# Designing a minibinder against a Tox-PL domain

Our target was a Tox-PL domain-containing protein from unclassified Nonomuraea.

Target sequence: MYGTLPGKMAAYPAKIVGYPYNNNELVNINDNDAGLIGRTMGRIRRFIDRGQPTLLPAKSANLPWVGNVNALLRHWLPIHGYATQGGTHRFRVWDPQTGKFHFMTVNEVMTAGQGGAVISPDLRHFVMPREDL

Starting binder: SPSLPGEKGTDSTVLEVEAAGKKFTYAVFRPKKPVKRVIAYLFVDIKDGLLLEIEVPKDTSDEEAKEIAKAFLEKALQ

Here is the predicted structure of the unmutated complex.
């Protein structure tokens, strides 16, 4: 049994610990390199195919299903599913704030992750399993 | 719960647990195939940007997962 212990809101989400044998990896990407974005989304899909979710720290105000809310509010989005239609991928996410599931396009994932962390807010921060697991 | 044709991913359930006098919403994600030693993932939103992740055996019942989440939360909130 493993978990990320509470304490204080991390200034940088990379300090979130998944379990005692911590095999998670922080993958930080910008939104200026379509090739890198595509490869990263492919990694997320491969992990989902193995049954392994990816975590995205997200800014609540940037979520398409959340109305105008406090601009400082942030929370994690587990990305645990996807569907591919016509070469386009949509990711299934769980919103812990509402307890509901949603599908997001790649662009919506990238928008949600903008400002999701206090440090390096221009980067999107994905917490993924390691490739060798 | 929304779905799309050809969707891939985990089986999921959203549950509620009470620990340390507070209510928490958590989700259980069960891989369709075992992932090495990790059989299910439990995610619990503790507060403001803090998420607890717990790994449990796939055959863990919802009731058992709730007790695991509760025990972990109570220890984490001490």

Every structure and outcome here is a prediction, and none has been checked by experiment.

## The binder's strands and connecting loops

We began with Val38Ile, and computed binding fell sharply from that of the starting design, our running best. This binder loop valine had no lasting contact with the target, yet one extra carbon left the model unable to place the binder reliably. The contacts don't explain why.

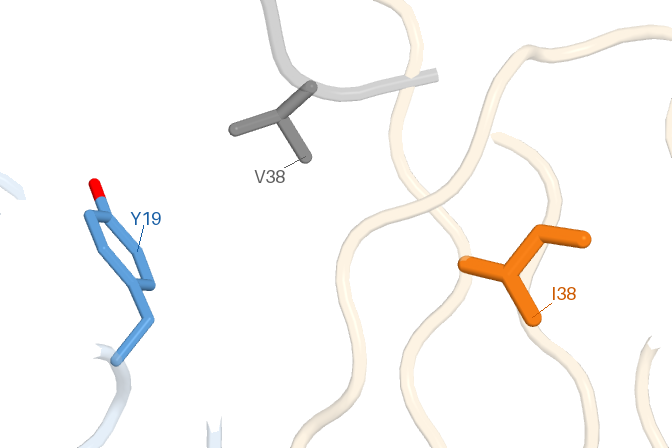
Val38Ile overlaid on the earlier pose near target Tyr19, with the old side chain gray, the new one orange and target residues blue. The close-ups each come from a single predicted structure, whose polar contacts are dashed; the description keeps to bonds found in a majority of the models.

With Asp48Ser, the modelled interaction became much weaker. The aspartate, in another binder loop, only grazed target Leu73 and Arg74, and the serine version had no dependable binding pose. Perhaps the negative charge suited the nearby arginine, or the side chain helped shape its loop.

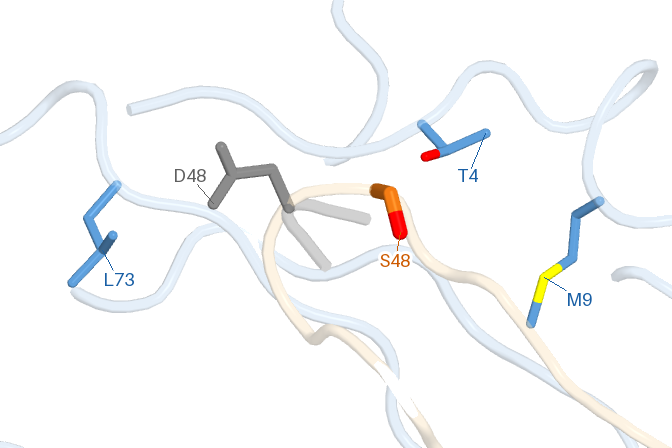
Asp48Ser with target Thr4, Met9 and Leu73.

Leu52Lys, on the binder's fourth strand, had a strongly negative predicted effect. The leucine made no persistent target contact, and with lysine the docking became uncertain. A charge may have disturbed hydrophobic packing within the binder.

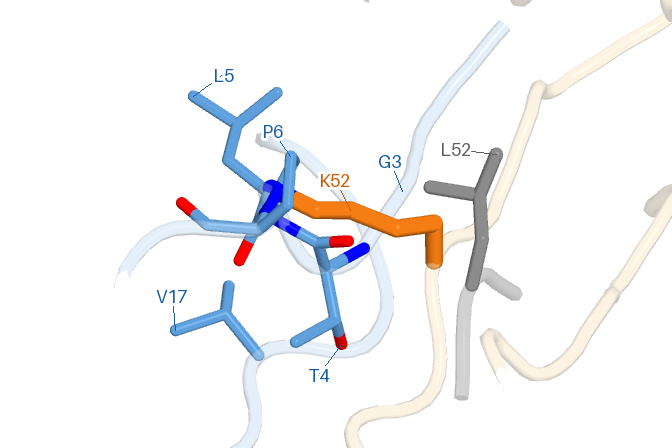
Leu52Lys overlaid on the earlier pose, with target Gly3, Thr4, Leu5, Pro6 and Val17.

## The helix and the central contact surface

Next came Phe72Tyr in the binder's helix, which made it far less likely to bind, by the model. The phenylalanine had no regular partner on the target at this stage, and the variant could not be placed with confidence. Possibly the added hydroxyl had nowhere to form a hydrogen bond.

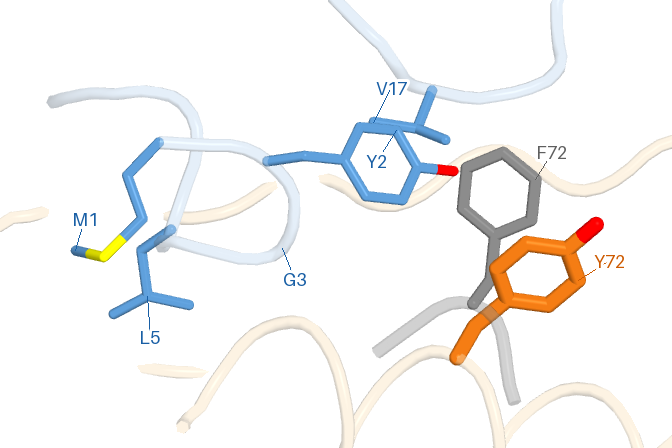
Phe72Tyr with target Met1, Tyr2, Gly3, Leu5 and Val17.

Phe43Asp sent computed binding steeply down. From the binder's third strand, the phenylalanine had rested against target Pro53, Leu55, Pro78 and Trp94, while aspartate gave no trustworthy pose. That patch is nonpolar, so a small charged group would presumably both leave it poorly covered and be costly to bury.

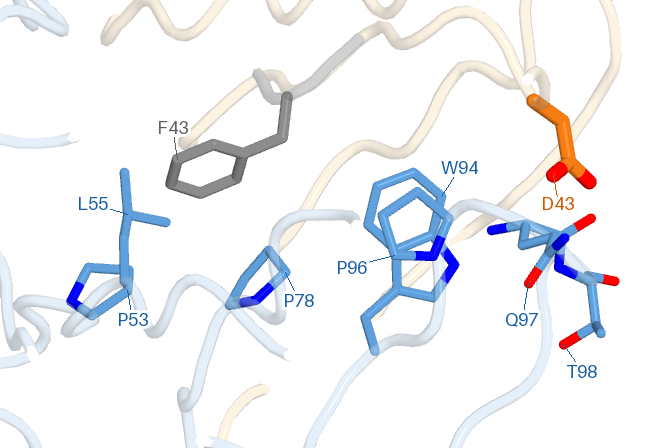
Phe43Asp overlaid on the earlier pose, with target Pro53, Leu55, Pro78, Trp94, Pro96, Gln97 and Thr98.

For Pro5Ile, the predicted effect was negative. This proline in the binder's N-terminal loop just brushed target Ala83, and isoleucine left the binder's position unresolved. Proline restricts the backbone, so it may have steadied its neighbours, including Leu4 and Glu7, which lay against target Ala83 and Phe103.

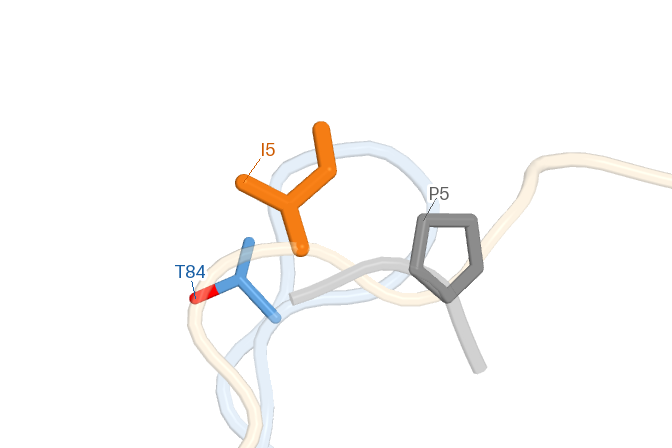
Pro5Ile with target Thr84.

Asp48Glu weakened the modelled interaction, though less than serine had. The aspartate's light touch on target Leu73 and Arg74 again gave way to an uncertain pose. Since glutamate kept the charge, the two replacements together suggest that aspartate's shorter reach mattered too.

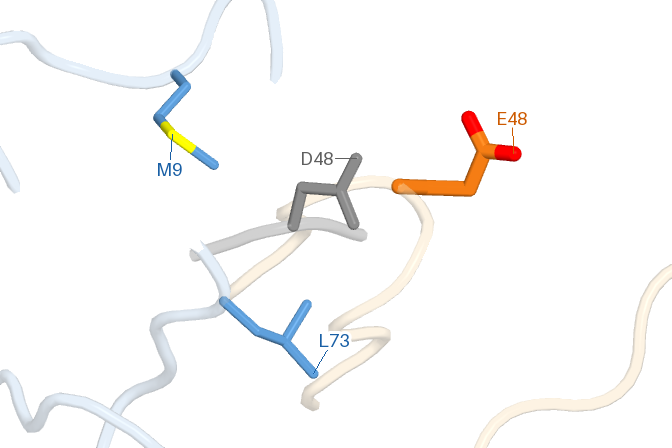
Asp48Glu overlaid on the earlier pose, with target Met9 and Leu73.

Computed binding went down with Phe29Tyr. On the binder's second strand, the phenylalanine had nestled among target Pro78, His80, Trp94 and Phe101, but tyrosine yielded no reliable complex. A polar tip may fit poorly among those rings. The starting design was still the running best.

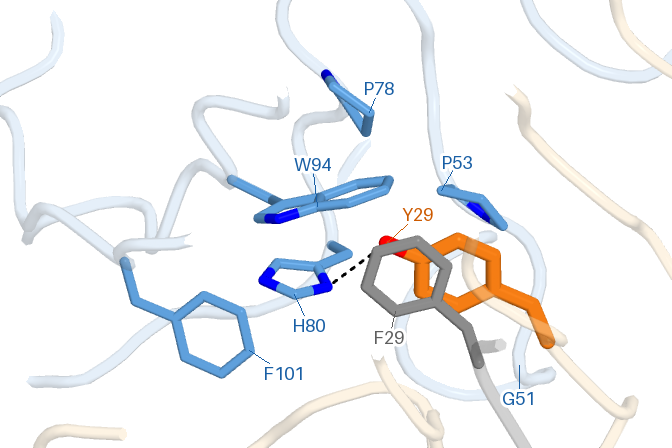
Phe29Tyr with target Gly51, Pro53, Pro78, His80, Trp94 and Phe101.

## Beside target Pro96

Asp45Glu made the modelled interaction much stronger and became the running best. Both acids, on the binder's third strand, leaned on target Pro96, and neighbouring binder Ile46 now packed against target Ile16. The extra methylene may have let this edge settle more comfortably, although the contact changes hardly account for so large a gain.

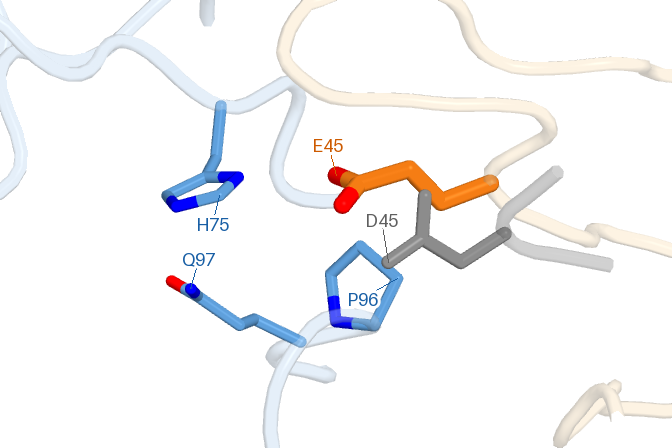
Asp45Glu with target His75, Pro96 and Gln97.

From there, Glu45Met brought computed binding far down. Methionine kept the contact with target Pro96 and also reached Gln97, but binder Glu64 lost a hydrogen bond to target Tyr12. Length and extra packing were apparently no substitute for the carboxylate, so Glu45 stayed.

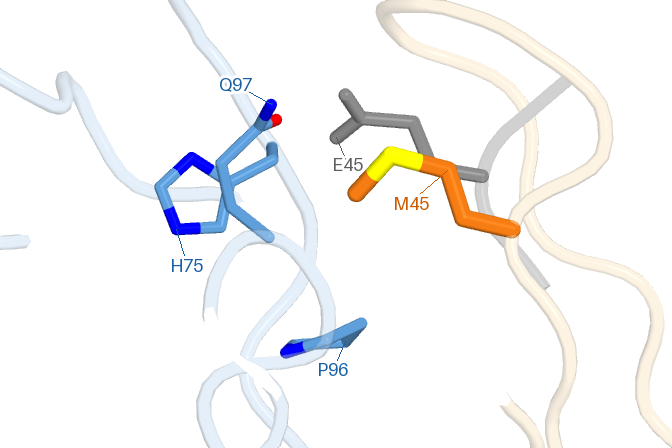
Glu45Met with target His75, Pro96 and Gln97.

## Facing the target's N-terminal stretch

With Ala71Lys, the binder was much less likely to bind, by the model. In the running best, this helix alanine sat against target Leu5 and Met9. Lysine held neither contact, and binder Lys75 came away from Met9 as well. A long, charged side chain probably could not fit where a methyl group had met that nonpolar surface.

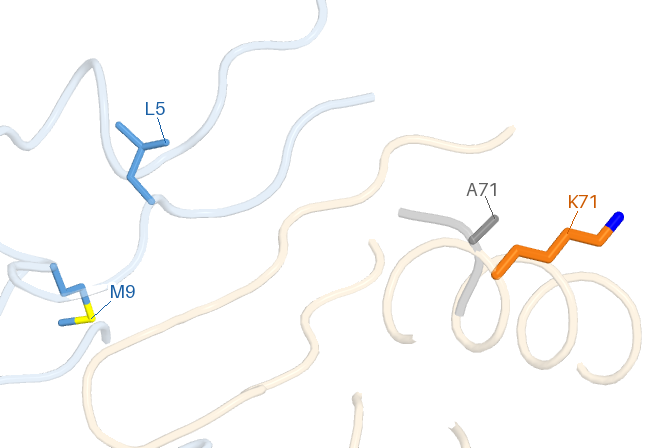
Ala71Lys with target Leu5 and Met9.

The predicted effect of Thr60Ile was strongly positive, and it joined Glu45 in the running best. Threonine, in the loop before the binder's helix, had no sustained target contact, whereas isoleucine packed against target Tyr12. Trading a hydroxyl for more hydrocarbon plausibly suited that aromatic ring.

Elsewhere, binder Ile68 gained contact with target Lys8, and binder Arg37 formed a hydrogen bond to target Gln52. Against that, Arg37 came close to the similarly charged target Arg50, and binder Ser1 lost its hydrogen bond to target Arg92.

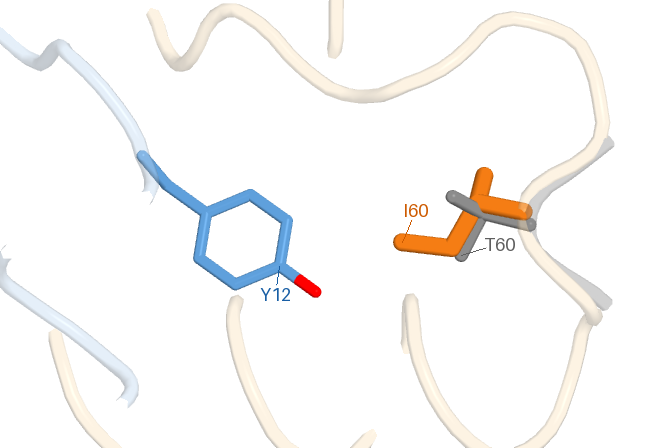
Thr60Ile with target Tyr12.

## The aromatic cluster and target Tyr12

Tried on this new background, Phe29Tyr again weakened the modelled interaction. The phenylalanine had touched target Pro53, Pro78, His80, Trp94 and Phe101. Tyrosine kept Pro53 and His80 and made a hydrogen bond to the histidine, but let go of the rest.

Among other rearrangements, binder Thr10 lost a hydrogen bond to that histidine and binder Ser12 lost one to target Arg92. Satisfying the hydroxyl seems to have cost more than it returned.

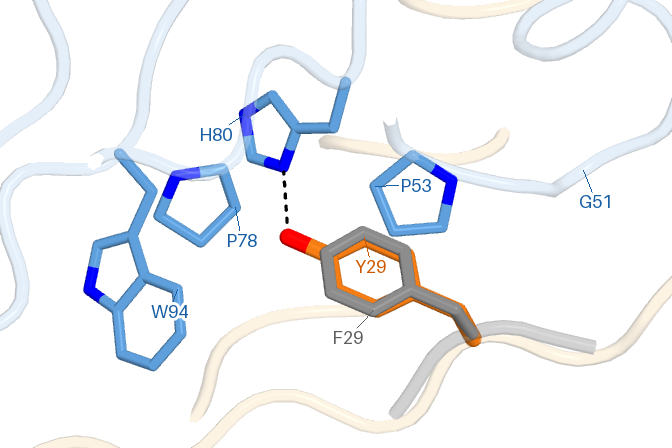
Phe29Tyr with the old binder overlaid on the new pose, showing target Gly51, Pro53, Pro78, His80 and Trp94.

Ile60Arg lowered computed binding greatly. Arginine replaced the packing on target Tyr12 with a hydrogen bond, while binder Glu64 lost its own bond to that tyrosine. Binder Ile68 and Lys75 also parted from target Lys8 and Met9, respectively. With threonine and arginine both behind isoleucine, this spot appeared to prefer nonpolar contact.

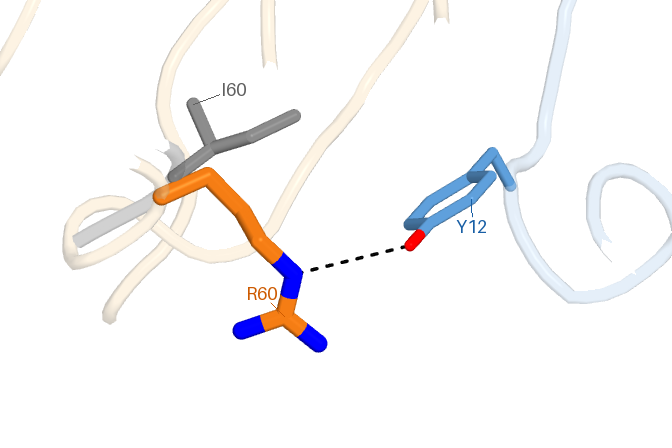
Ile60Arg with target Tyr12.

## Along the binder's third and fourth strands

Leu52Glu left the design far less likely to bind, by the model. In the running best, the leucine skimmed target Ala14, Lys15 and Ile16. Glutamate only grazed target Tyr12, and the binder shifted. Its Glu53 found a hydrogen bond to target Asn24, but its Leu4 left target Gln85 and its Arg37 lost the bond to target Gln52.

Charges of both signs had now fared badly here, which suggests the leucine supported the strand's position despite touching the target so little.

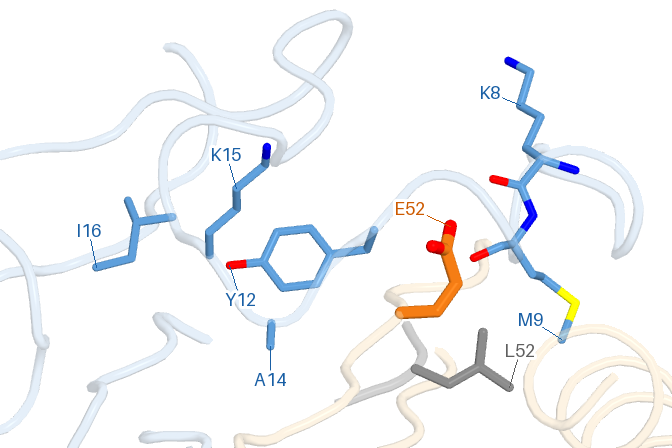
Leu52Glu with target Lys8, Met9, Tyr12, Ala14, Lys15 and Ile16.

The reversal Glu45Asp had a large negative predicted effect. By now the glutamate was packing against target His75 and Pro96 and hydrogen bonding to the histidine. Aspartate kept only Pro96, and the pose moved. Binder Ser1 regained its bond to target Arg92, but binder Ser12 and Arg37 lost theirs to target Arg92 and Gln52.

Taken with the methionine trial, this points to a need for both glutamate's reach and its polar end.

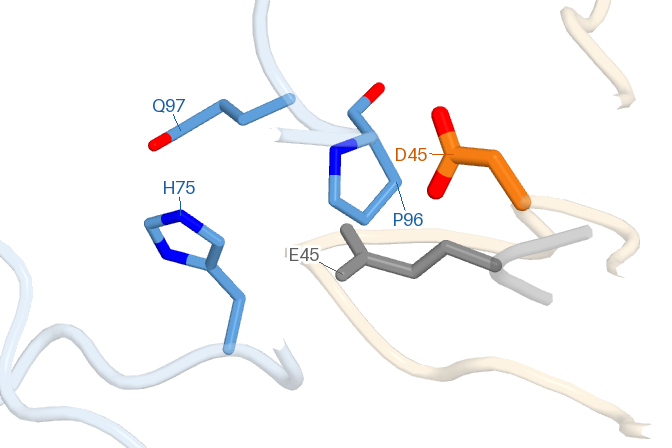
Glu45Asp with target His75, Pro96 and Gln97.

## What this target asks of a binder

The best design overall carried Asp45Glu and Thr60Ile. Its computed binding was far above the start's, and its interface was predicted with confidence.

Final binder: SPSLPGEKGTDSTVLEVEAAGKKFTYAVFRPKKPVKRVIAYLFVEIKDGLLLEIEVPKDISDEEAKEIAKAFLEKALQ

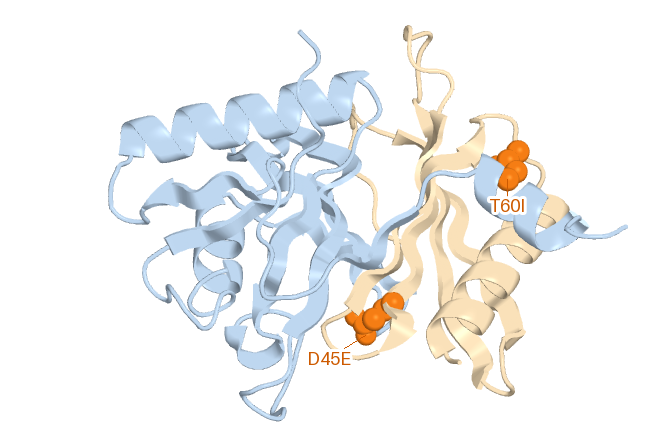
The whole final complex, with the target pale blue, the binder pale orange and the side chains that differ from the start as orange spheres.

The predictions favor a nonpolar centre, with binder Phe29 and Phe43 covering the target patch formed by Pro53, Leu55, Pro78, His80, Trp94 and Phe101. Beside it, they favor glutamate at binder position 45, long enough to reach target His75, and aspartate at 48.

Toward the target's N-terminus, they favor isoleucine at binder position 60 against target Tyr12, a small alanine at 71 against target Leu5 and Met9, and phenylalanine at 72, which ended up against target Met9 and Ala14.

Backbone hydrogen bonds also held the final model together. Binder Leu51, Glu53 and Glu55 paired with target Val17, Lys15 and Pro13, while binder Lys8 and Thr10 paired with target Tyr82 and His80. Binder Glu7 and Glu67 added salt bridges to target Arg92 and Lys8. None of these binder positions was varied.

The model argues against charges at binder positions 43, 52, 60 and 71, and against added hydroxyls on the rings at 29 and 72. It also favors keeping binder Pro5 and Val38, so a residue with little target contact should not be assumed free to change.